User: How can a small protein cover a patch of greasy tryptophans while also satisfying the polar loops beside it? That is the problem at this site on an M15 family metallopeptidase from Eubacteriales.

The target sequence is: MRDITMCHPRLQELASELVKVCAEQGLIIKIGETLRTVAEQDELYAQGRTKPGNIVTNARGSSYSSQHQWGIAFDFFRNDGQGAYNESRNFFGRVGAAGKQIGLGWGGDWKSIVDKPHLYLPDWGSTTAQLRQQYGTPEKFMESWPKPDVTGWERDTQGKYRYRKPDGQYAANEWQLINHHWYLFDADGYMLTGWQKWNGRVVSRDEPGDWYFLDNTAGGPLEGACWHERPGGAGAWEIWNN

The starting minibinder is: QIDLIFDLSSGIISIKHNGKTYSAKIDLDDDSDINAKELFKFLKENDVDDLDEGEIFQLLYALVQLAKAVHRRRQQ

The two are predicted to dock like this:
Amino acid sequence: MRDITMCHPRLQELASELVKVCAEQGLIIKIGETLRTVAEQDELYAQGRTKPGNIVTNARGSSYSSQHQWGIAFDFFRNDGQGAYNESRNFFGRVGAAGKQIGLGWGGDWKSIVDKPHLYLPDWGSTTAQLRQQYGTPEKFMESWPKPDVTGWERDTQGKYRYRKPDGQYAANEWQLINHHWYLFDADGYMLTGWQKWNGRVVSRDEPGDWYFLDNTAGGPLEGACWHERPGGAGAWEIWNN
Amino acid sequence: QIDLIFDLSSGIISIKHNGKTYSAKIDLDDDSDINAKELFKFLKENDVDDLDEGEIFQLLYALVQLAKAVHRRRQQ
Repeated sequence: MRDITMCHPRLQELASELVKVCAEQGLIIKIGETLRTVAEQDELYAQGRTKPGNIVTNARGSSYSSQHQWGIAFDFFRNDGQGAYNESRNFFGRVGAAGKQIGLGWGGDWKSIVDKPHLYLPDWGSTTAQLRQQYGTPEKFMESWPKPDVTGWERDTQGKYRYRKPDGQYAANEWQLINHHWYLFDADGYMLTGWQKWNGRVVSRDEPGDWYFLDNTAGGPLEGACWHERPGGAGAWEIWNN
Repeated sequence: QIDLIFDLSSGIISIKHNGKTYSAKIDLDDDSDINAKELFKFLKENDVDDLDEGEIFQLLYALVQLAKAVHRRRQQ
């Protein structure tokens, strides 16, 4: 596919930087192939074996041996009107050099099958061997990628609050410690206020559990924050911090 | 750094900030959400110069609402 947003976040940044740096040098490029599926890799493997054309890869899709399958590589093309694969004036070598200057690896430096349009993240070496050993599958590797920081409070059009955890999931049917205050969220992920009963889940007043008061000052700086009676304090109440 | 305390037995609310304690007694049987006279009296009596008056008003409002919620619950 040709969607760079499907790739490792660092590769996306470097792809944008590469286009800019190349343009400053008069090198006009377009990003081509990015993430490749097992099926797409198998189709490339068939070329020159069971389908017409030149051999372009020695790797089956199920081997996870293409950097494109791991989301750490993209191809580029010449885009100045001279033809996508026109190599005049060392075009691909000059783009490769610019890529290496900003921290990319270049397939033009490879010894077995040279791949001049190919640029990649060199963090795991020049092959997929380290990725395969460390993560096993591209899916497992993608779980390790930096996520956009979506952590925080979200307020809907009705004024109700939800909290996105660092993993991108909404807090739901659980307590969360946020900025030194405890909050409780219902099963639908909404912040609760007022009296709530808890015994490992929010329960009705007729079930066993402990009572908590979540601040109910609408629009106030403490809205939803848990109050508790001090241990041994005989009716002294305070905000629950920790 | 700001501690908010309500003592049910005395009816006293307290705010602790930077080692200083600001306290007021509130009327737990008052049905209003905010007793403006009590909040204004609290600010005057405690010379609250470390906190914005708007900020302290919001904190006092929340503390009074807690105190009344605790009081009402004990009557049930």

Advisor: The starting binder lays its second helix across the target's Trp195, Trp211, Phe213, Trp227 and Trp237, while its first strand pairs with the Trp237 backbone. Residues numbered up to 76 here are the binder's, and higher numbers are the target's. All structures and outcomes come from a structure prediction model, with no binding measured.

User: Asp7, on that strand, only grazes the target's Gly235 and Ala236. What does Asp7Val do?

Advisor: The design scores far below the starting baseline and has no reliable bound pose. Such light contacts don't explain the drop.

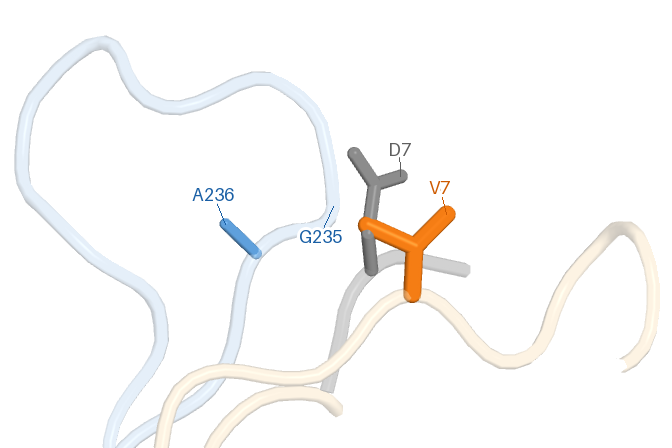
Asp7Val is overlaid on the earlier pose near Gly235 and Ala236, with the old side chain gray, the new one orange and target residues blue. The close-ups each come from a single predicted structure, whose polar contacts are dashed; the text counts only contacts that most of the models share.

User: What about a small polar replacement there, Asp7Ser?

Advisor: It is predicted to bind much more weakly, again without a dependable pose. Aspartate may support the binder's local shape, though that is an inference.

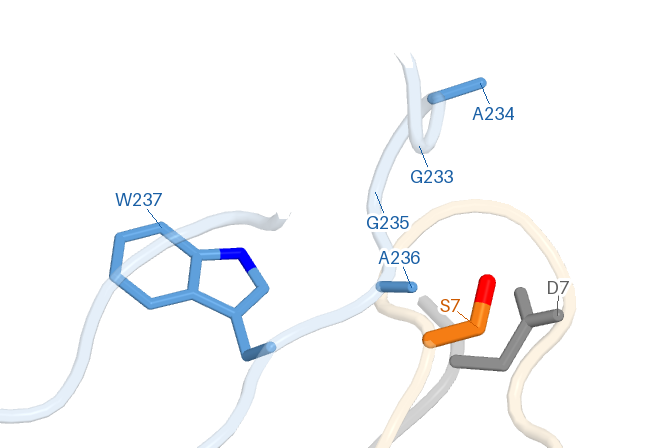
Asp7Ser is overlaid on the earlier pose beside target residues Gly233 to Trp237.

User: Ile5 brushes the target's Arg230, Trp237 and Glu238, Ala62 skims Asp215, Thr217, Leu222 and Trp227, and Arg73 rests on Trp195 and Trp211. How do Ile5Tyr, Ala62Gly and Arg73Glu fare?

Advisor: Together they score far below the baseline, with placement uncertain. Glycine might loosen the helix, but no replacement is isolated.

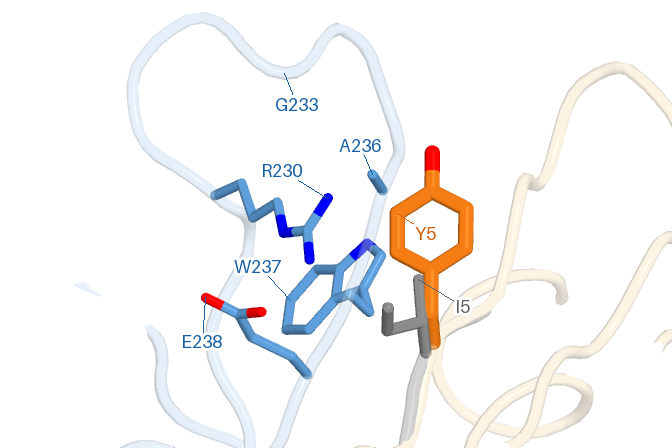
Ile5Tyr is overlaid on the earlier pose near the target's Arg230, Trp237 and Glu238.

User: Loop residue Leu8 touches the target's Gly235 and bonds to its backbone, while Leu66 sits against Phe213, Trp227 and Trp237. What about Leu8Val and Leu66Ile, with Arg73His?

Advisor: Predicted binding is much weaker, and no trustworthy pose emerges. Isoleucine branches near the backbone and may suit the helix poorly, although the other replacements could contribute.

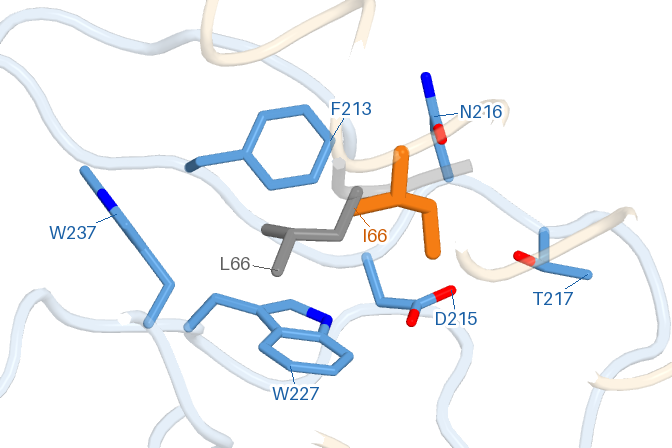
Leu66Ile is shown among the target's Phe213, Trp227 and Trp237.

User: And Ala62Ser alone, where the helix skims the target's Asp215 and Thr217?

Advisor: This design scores far above the baseline and takes its place. Ser62 hydrogen-bonds to both Asp215 and Thr217. Its hydroxyl probably satisfies these polar groups while adding little bulk.

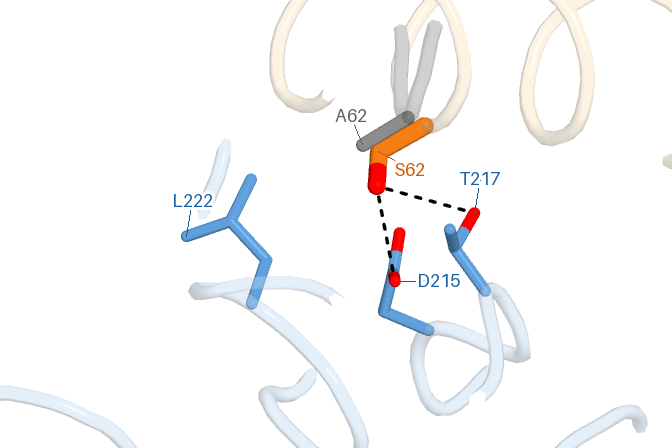
Ala62Ser is shown with the target's Asp215, Thr217 and Leu222.

User: Along the helix, Gln58 leans on the target's Pro221, Leu66 on the aromatic cluster and Ala69 on Phe213. What follows from Gln58Ala, Leu66Phe and Ala69Phe?

Advisor: The design is predicted to bind much more weakly than the Ser62 baseline and cannot be placed reliably. Two added rings may crowd the aromatic surface.

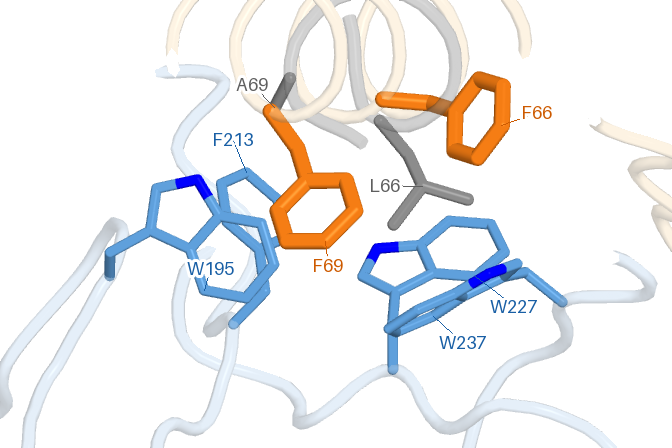
Leu66Phe and Ala69Phe are overlaid on the earlier pose near the target's Trp195, Phe213, Trp227 and Trp237.

User: Phe6 lies against the target's Trp237 and pairs with its backbone. What about Phe6Thr, with Asp7Glu and Ala69Phe?

Advisor: That combination scores far below the baseline, its pose unresolved. Losing the ring, altering Asp7 or enlarging Ala69 could each be responsible.

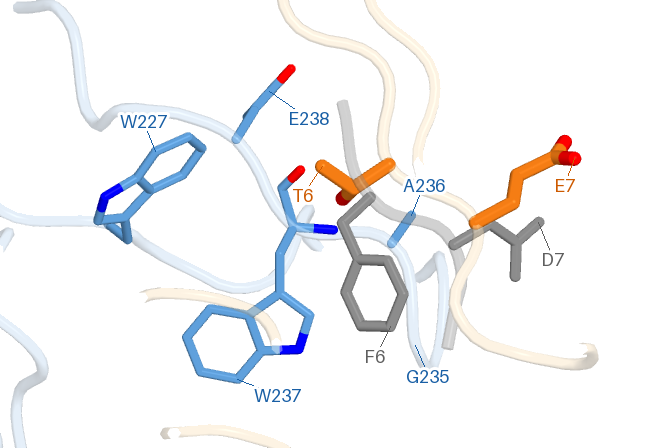
Phe6Thr and Asp7Glu are overlaid on the earlier pose beside the target's Gly235, Ala236 and Trp237.

User: Leu4 meets the target's Trp227, and Gln65 now only brushes Asn216 and Thr217. How do Leu4Tyr, Gln65Met and Leu66Ile do?

Advisor: Much weaker binding is predicted, with no convincing pose. Both leucines contact Trp227, so disturbed packing there is plausible.

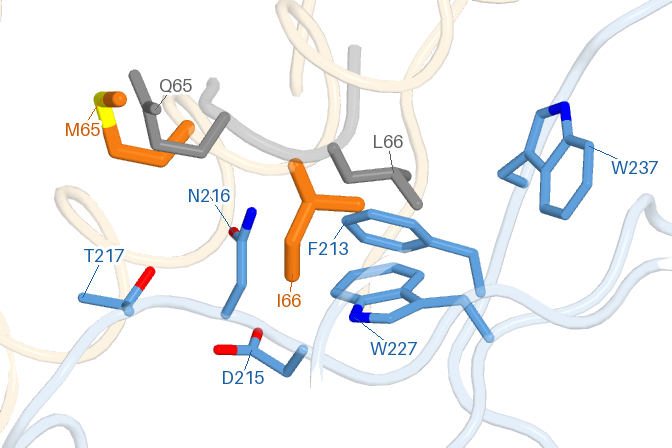
Leu66Ile and Gln65Met are shown near the target's Phe213, Asn216, Thr217 and Trp227.

User: Tyr61 rests on the target's Thr217, beside Ser62's hydrogen bonds, and Ile5 grazes Arg230 and Trp237. What of Ile5Lys, Tyr61Leu and Ser62Glu?

Advisor: The design scores far below the baseline and lacks a clear pose. Glutamate may be too long here and repel the target's Asp215, but its effect is not separated from the others.

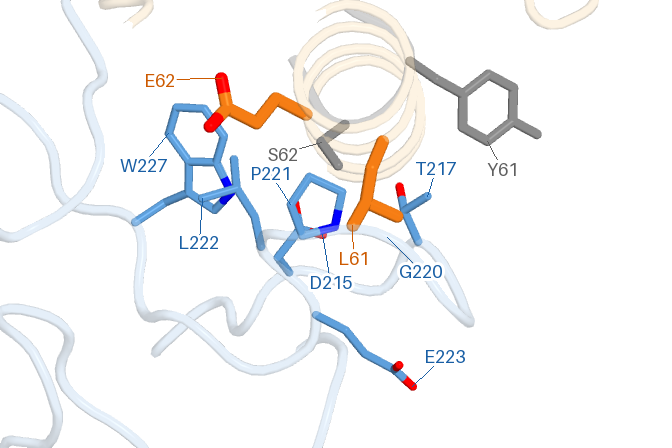
Ser62Glu and Tyr61Leu are overlaid on the earlier pose near the target's Asp215, Thr217 and Leu222.

User: Phe6 and Leu8 hold the target's Trp237 and Gly235, while Arg74 has no steady partner. What happens with Phe6Tyr, Leu8Val and Arg74Asn?

Advisor: This design is predicted to bind more tightly and becomes the baseline. Tyr6 and Val8 keep the same backbone bonds and packing, and Asn74 stays free, so the contacts don't explain the gain.

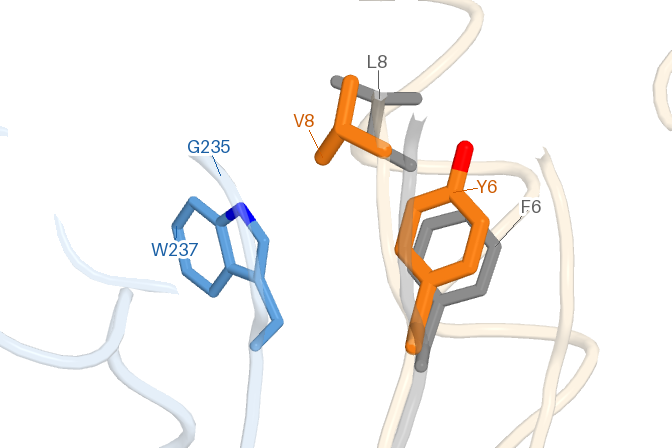
Phe6Tyr and Leu8Val are shown with the target's Gly235 and Trp237.

User: With Tyr6 on the target's Trp237, Tyr61 on Thr217 and Leu66 in the aromatic cluster, what do Tyr6Trp, Tyr61Phe and Leu66Ile give?

Advisor: They score far below the new baseline, leaving the pose in doubt. Every design containing Leu66Ile has dropped sharply, which casts suspicion on it without isolating it.

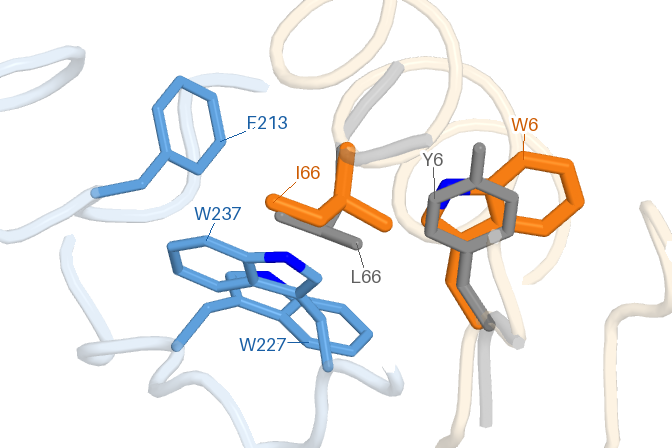
Leu66Ile and Tyr6Trp are shown with the target's Phe213, Trp227 and Trp237.

User: Gln1 and Asp3 make no lasting target contact, and Gln65 lightly touches Asn216 and Thr217. What about Gln1Met, Asp3Asn and Gln65Asn?

Advisor: The design scores above the baseline, and all three replacements carry forward. Asn65 hydrogen-bonds to Thr217, Ser9 bonds to the Ala234 backbone, and Ser62 settles against Leu222. Meanwhile, Tyr6 loses its packing against Trp237, and Tyr61 against Thr217. The shorter amide may fit the target loop better, though the credit could be shared.

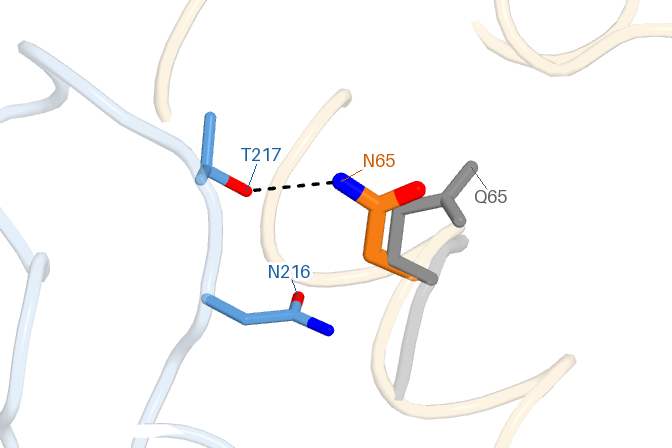
Gln65Asn is shown beside the target's Asn216 and Thr217.

User: Arg73 lies across the target's Trp195 and Trp211. What does Arg73Phe change?

Advisor: Predicted binding is about the same, so the baseline keeps arginine. Phenylalanine covers the same tryptophans, while Ser9's bond to Ala234 disappears. The position may need ample packing surface more than positive charge.

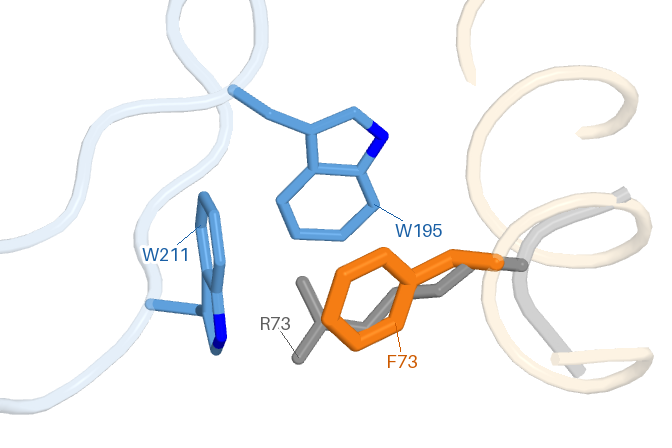
Arg73Phe is shown against the target's Trp195 and Trp211.

User: Leu4 and Leu66 share the target's Trp227, and Leu59 contacts Pro221 and Leu222. How do Leu4Met, Leu59Pro and Leu66Asn fare?

Advisor: The design is predicted to bind far more weakly, with no settled pose. Proline could disrupt the helix, and asparagine would put a polar amide among aromatic rings.

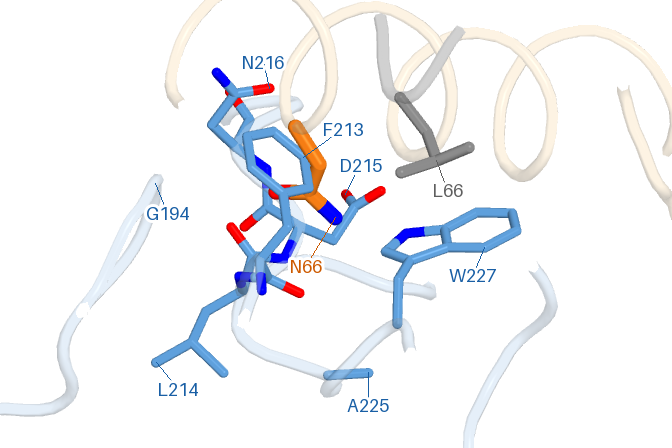
Leu66Asn is overlaid on the earlier pose near the target's Phe213, Asp215 and Trp227.

User: Ile5 grazes the target's Arg230, Ala236, Trp237 and Glu238. What about Ile5His?

Advisor: It scores below the baseline, so isoleucine stays. His5 presses against Glu238 and hydrogen-bonds to it, but Ser9 loses its bond to Ala234. Isoleucine's preference for strands may be worth more than the added contact.

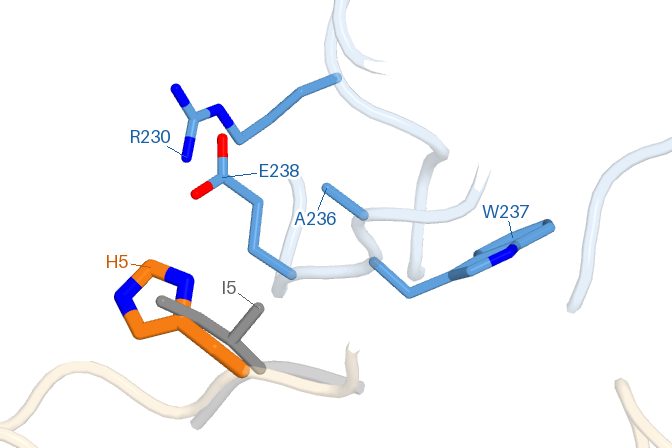
Ile5His is shown with the target's Arg230, Ala236, Trp237 and Glu238.

User: Which design is best overall?

Advisor: The one combining Gln1Met, Asp3Asn, Phe6Tyr, Leu8Val, Ala62Ser, Gln65Asn and Arg74Asn. It scores far above the start and has a confidently predicted interface.

Its sequence is: MINLIYDVSSGIISIKHNGKTYSAKIDLDDDSDINAKELFKFLKENDVDDLDEGEIFQLLYSLVNLAKAVHRRNQQ

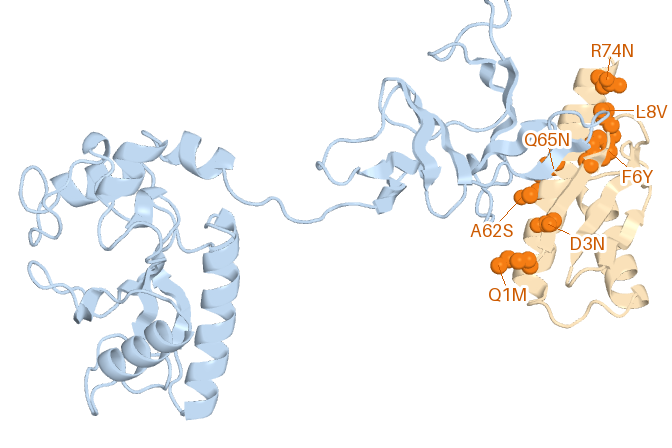
The final complex shows the target in pale blue and the binder in pale orange, with side chains that differ from the start as orange spheres.

User: What does this target want from a binder?

Advisor: The predictions favor nonpolar side chains over the target's aromatic patch: Leu4, Leu63, Leu66, Ala69 and Val70, with arginine or phenylalanine at position 73. Gln58 and Leu59 cover the loop at Pro221, while Tyr6, Val8 and Ser9 hydrogen-bond to the target's backbone. Facing Asp215 and Thr217, short polar side chains are favored, most clearly Ser62 and possibly Asn65.

The predictions also favor keeping Asp7 and Ile5, despite their light contacts. Less certainly, since these replacements only appear in combinations, they argue against changing Leu4 or Leu66, enlarging Ala69, placing glutamate at position 62, or putting glycine or proline in the helix.